Shaping a nanobody against ribosomal protein bS16

The surface in question on bS16, a protein of the bacterial small ribosomal subunit, comprises a short strand, neighboring helices and adjoining loops. Every structure and outcome described here is computed rather than measured.

The target sequence is: MAVKIRLARHGAKGKPFYRIVVADARSPRDGKFIDRVGTYDPRKEPSEIKVDAEKAREWLRKGAQPTDQVRNLLRISGVLEEQKG

The starting nanobody is: EVQLVESGGGLVQPGGSLRLSCAASGRPLSDLHTAWFRQAPGQEREFVAGIRARSGSPLYADSVRGRFTNSRDNSKNTLYLQMNSLRAEDTAVYYCAALVIRRSSGGTVVIFPFYWGQGTLVTVSS

Numbering runs sequentially along each chain, not by an antibody scheme. Mutations always refer to the nanobody, and each variant is compared with the best design so far, the incumbent.

The first variant carries V110->P + P113->H + F114->Y in CDR3. The starting design has no dependable docked position, so the old residues have no assignable contacts. The variant scores below it. It too remains unplaced, leaving the loss unexplained.

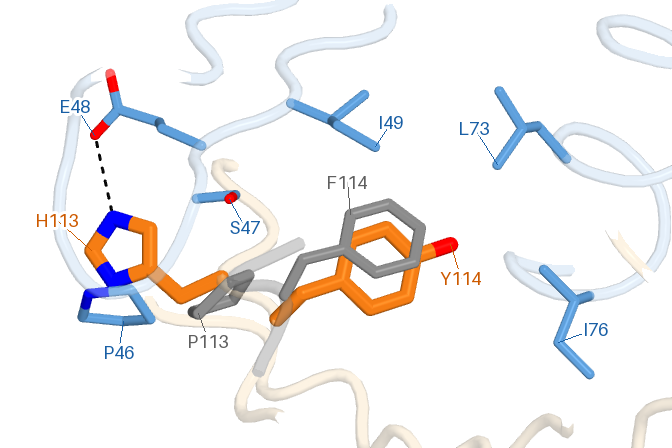
F114->Y and P113->H near target P46, S47 and I49, with old side chains gray, new ones orange and target residues blue. Throughout, dashed lines are the polar contacts of just the one model drawn; a bond that most other predictions lack is treated as absent in the text.

R52->N replaces a CDR2 arginine whose partners are likewise unknown. Predicted binding is essentially unchanged. The docking stays uncertain, and the starting design remains the incumbent.

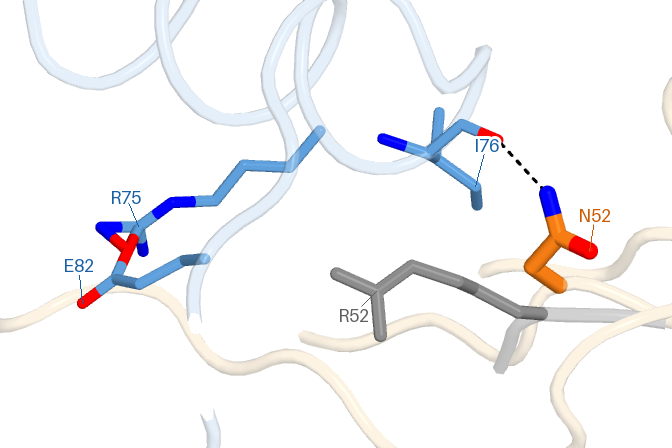
R52->N with target R75, I76 and E82.

T108->N alters another unplaced residue, in CDR3. The variant scores level with the incumbent. N108 forms a backbone hydrogen bond with target A53 and a hydrogen bond to E54, but these bring no evident advantage, and the mutation is dropped.

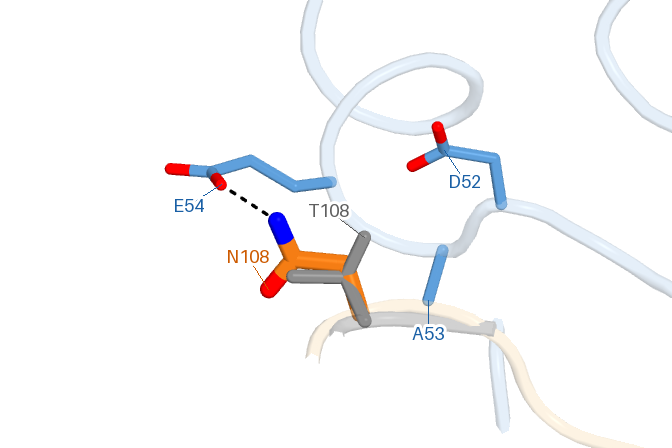
T108->N with target D52, A53 and E54.

F112->I exchanges a CDR3 aromatic, also without known contacts, for a branched aliphatic residue. This is predicted to improve binding, and the variant becomes the incumbent. I112 rests against target P46. Since β-branched residues favor extended backbones, it may help the loop lie along the target strand.

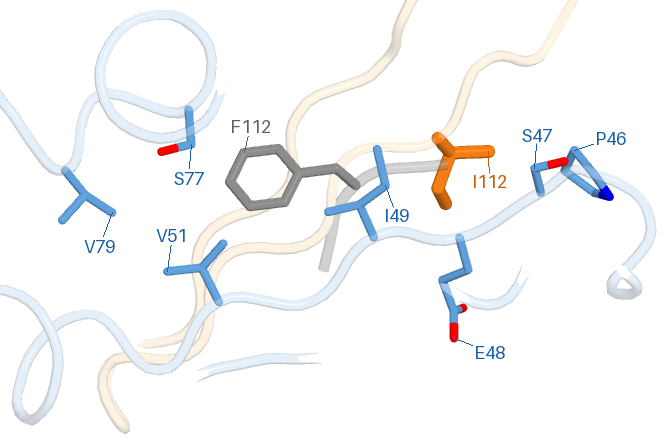
F112->I with target P46, S47 and I49.

In I101->R + P113->T, both in CDR3, the isoleucine lies against target I76 and S77, while the proline grazes P46 and S47. The score hardly moves, and neither mutation is kept. R101 only brushes S77 and G78, whereas T113 meets P46 and binder L99 reaches I76, so losses and gains may cancel.

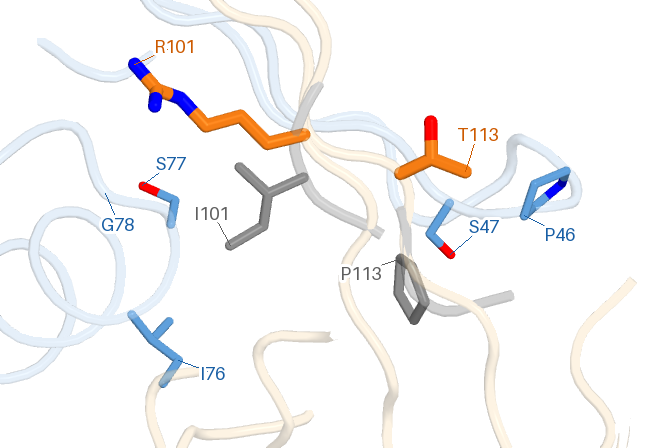
I101->R and P113->T with target P46, I76 and S77.

I111->Y changes a CDR3 residue that pairs its backbone with target I49 and presses against I49 and S77. Predicted binding is much weaker. The model can no longer place the nanobody reliably, perhaps because the ring is too large for the space isoleucine fills.

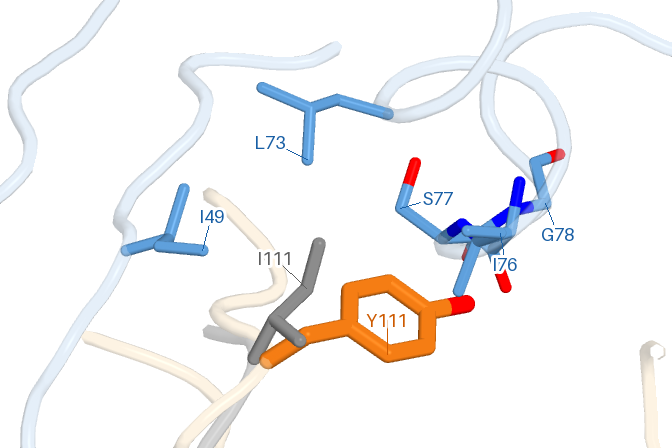
I111->Y, laid onto the earlier design's pose, with target I49, I76 and S77.

H33->S + I111->T pairs a change at that same isoleucine with one at a CDR1 histidine that skims target I76. The variant outperforms the incumbent by a wide margin in silico and replaces it. S33 sits against I76 and hydrogen-bonds to its backbone, binder L99 meets I76, and binder Y115 meets P46. T111 now contacts target E48 and K50, suggesting that CDR3 has slipped along the strand and put this position on a polar face suited to threonine. Neither mutation can be credited alone.

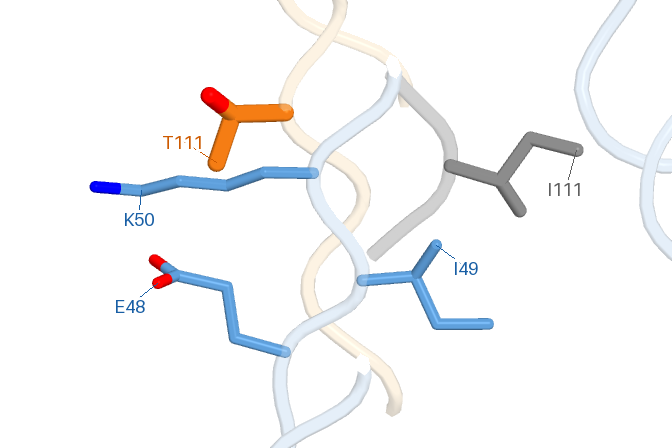
I111->T, with the old binder laid onto the new pose, beside target E48, I49 and K50.

S33->K + I51->L + T111->N alters the serine bonded to target I76, a CDR2 isoleucine at the fringe of I76, and the threonine against E48 and K50. The combination is predicted to impair binding severely, and no reliable complex emerges. Lysine may crowd I76, or asparagine may suit a strand less than threonine does, but the effects cannot be separated.

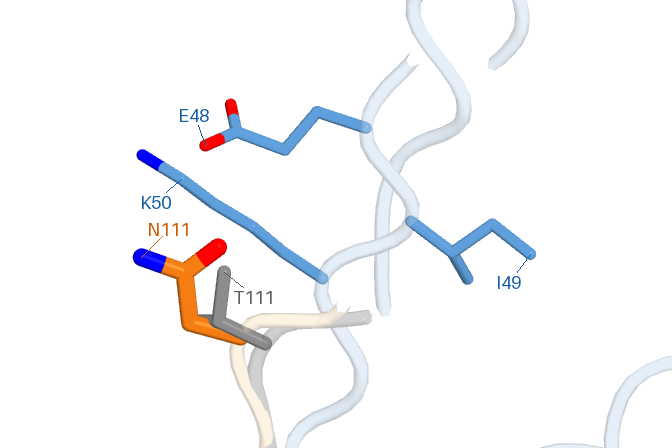
T111->N with target E48, I49 and K50.

L59->E puts a charge in CDR2, where leucine leans on target R75 and I76. It scores far below the incumbent. E59 forms a salt bridge with R75, but its contact with I76 disappears, as does that of binder I101 with S77. An exposed ion pair probably cannot repay the lost nonpolar packing.

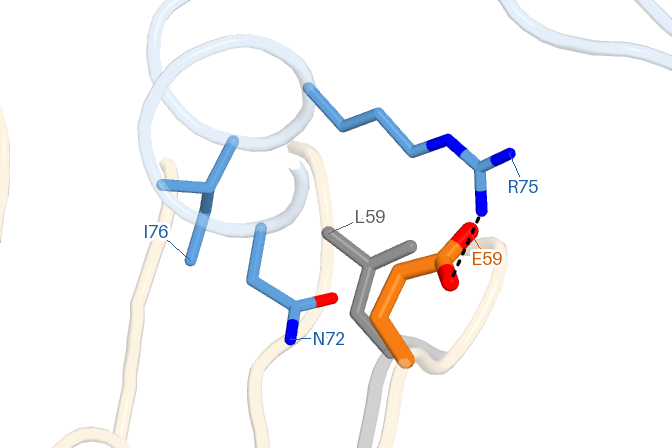
L59->E with target N72, R75 and I76.

L59->W replaces the same leucine with the largest aromatic side chain. This is predicted to diminish binding sharply. The docking becomes uncertain, suggesting that hydrophobicity is not enough and that tryptophan is too bulky here.

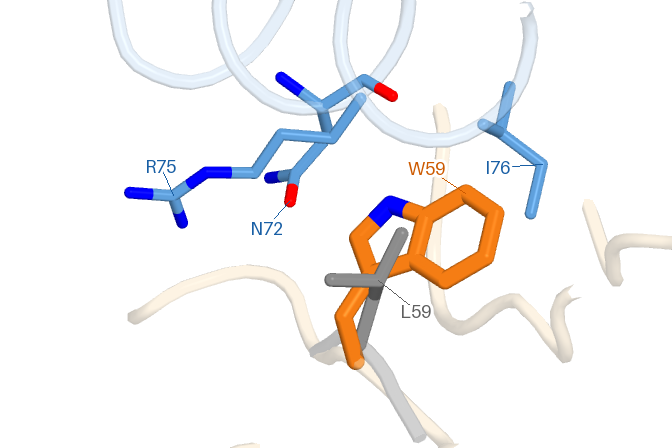
L59->W, laid onto the earlier design's pose, with target N72, R75 and I76.

L59->F + P113->I changes that leucine along with the proline, which now rests on target P46. Predicted binding is about the same, so the incumbent stays. F59 covers N72, R75 and I76, and I113 retains P46. Elsewhere, binder S33 loses its hydrogen bond, F114 and W116 lose packing against target S47, and binder R65 nears the like-charged R75. The smaller ring appears tolerable, at least in this pairing.

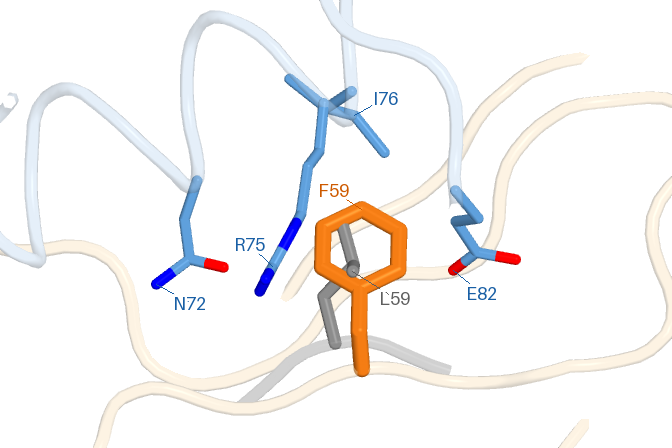
L59->F with target N72, R75 and I76.

F114->V shrinks a CDR3 residue that bonds to the backbone of target S47 and lies against S47 and I49. The variant scores above the incumbent and succeeds it. V114 keeps these contacts, although the S33 hydrogen bond goes, binder F37 leaves target L73, W116 loses packing against S47, and R65 approaches R75. The contacts do not explain the gain, but valine's preference for strands may.

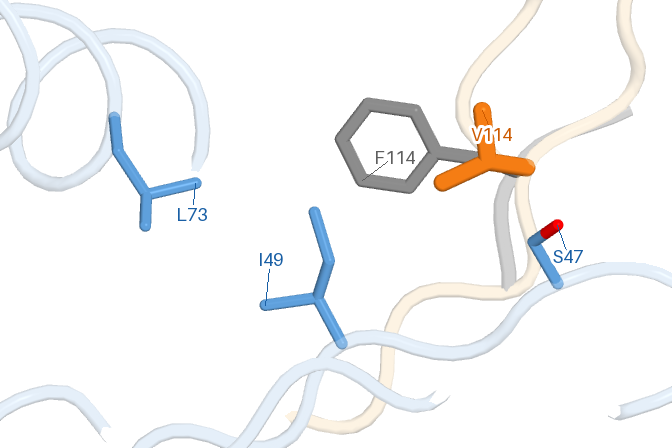
F114->V with target S47, I49 and L73.

T108->V + T111->H + Y115->R changes CDR3 at its backbone bonds to target A53 and E54, its contact with E48 and K50, and its contact with P46, respectively. The variant underperforms heavily in silico, with no trustworthy docking. Losing the β-branch at 111 or the ring at 115 could be responsible, though neither is isolated.

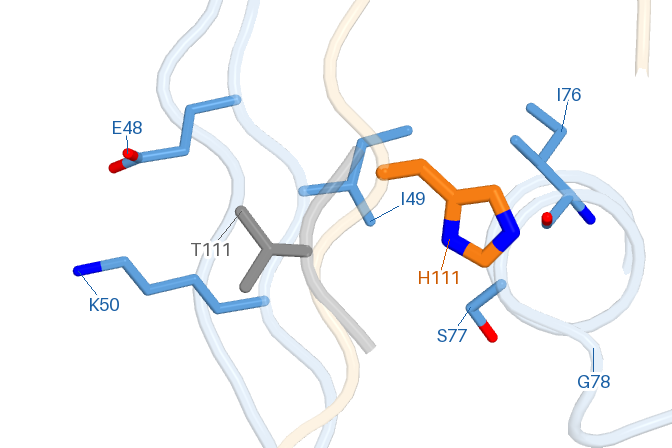
T111->H with target E48, I49 and K50.

S55->D + T108->R + P113->Y involves a CDR2 serine with no lasting target contact, the threonine bonded to A53 and E54, and the proline on P46. Predicted binding is stronger, and all three are carried forward. R108 keeps the A53 backbone bond and forms salt bridges with target D52 and E54. Y113 spans P46 and E48, and binder R54 pairs with target E81, while D55 stays unengaged. Charge complementarity and broader packing plausibly both contribute.

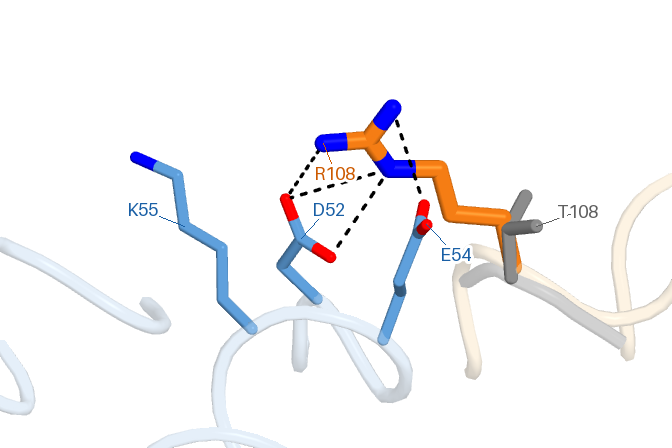
T108->R with target D52, E54 and K55.

I51->S + G107->E + R108->N changes residues that lightly touch target I76 and A53, together with the salt-bridging arginine. The variant scores below the incumbent. S51 still grazes I76, and E107 finds no stable partner. N108 holds A53 and contacts E54 but loses the salt bridges. Removing a positive charge and adding a negative one beside an acidic patch is a likely cause.

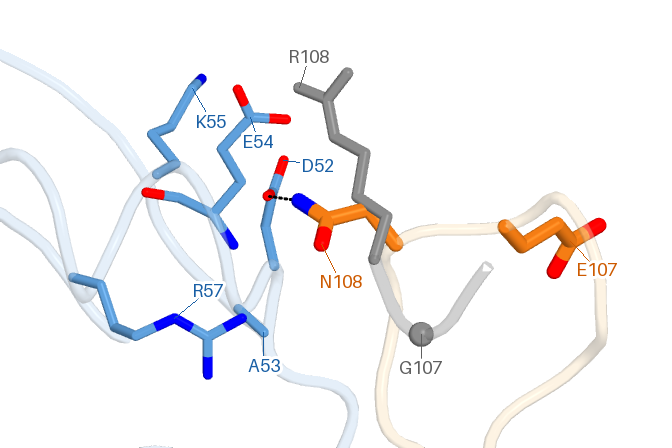
R108->N and G107->E with target D52, A53 and E54.

Y113->D replaces the ring lying across target P46 and E48. Predicted binding is far weaker. The nanobody shifts, leaving D113 against K50 and close to the like-charged E48. Binder S33 regains its hydrogen bond and F37 meets target Q69 and L73, but framework residues E44, F47 and D62 lose contacts with Y18, Q69 and D68, respectively. Repulsion and lost cover over P46 probably drive the decline.

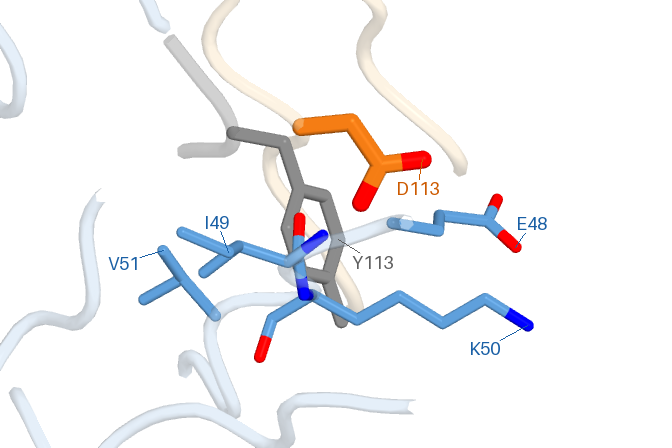
Y113->D, with the old binder laid onto the new pose, beside target E48, I49 and K50.

The best design carries H33->S + S55->D + T108->R + I111->T + F112->I + P113->Y + F114->V. It scores far above the start and has a confidently modelled interface.

Its sequence is: EVQLVESGGGLVQPGGSLRLSCAASGRPLSDLSTAWFRQAPGQEREFVAGIRARDGSPLYADSVRGRFTNSRDNSKNTLYLQMNSLRAEDTAVYYCAALVIRRSSGGRVVTIYVYWGQGTLVTVSS

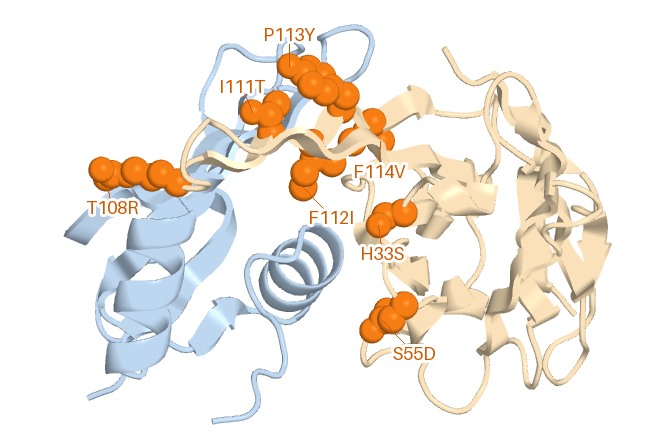
The final complex, with the target pale blue, the binder pale orange and the side chains that differ from the start as orange spheres.

The predictions favor a CDR3 that runs alongside the target strand, with binder V110, I112 and V114 bonding to the backbones of V51, I49 and S47. Compact, β-branched hydrophobic residues suit 112 and 114, both of which contact target I49. The alternating positions face a different surface, with threonine at 111 against E48 and K50, and tyrosines at 113 and 115 covering P46.

Around target I76, the models favor a small residue at 33, though it was never tested alone, and a medium-sized hydrophobic one at 59, supported by binder L99. Arginines complement the acidic margins, with R108 meeting target D52 and E54, and R52 and R54 meeting E81. The choices predicted to hurt most clearly are tyrosine at 111, tryptophan or glutamate at 59, and aspartate at 113. On this surface, the predictions favor salt bridges that add to nonpolar packing over those that replace it.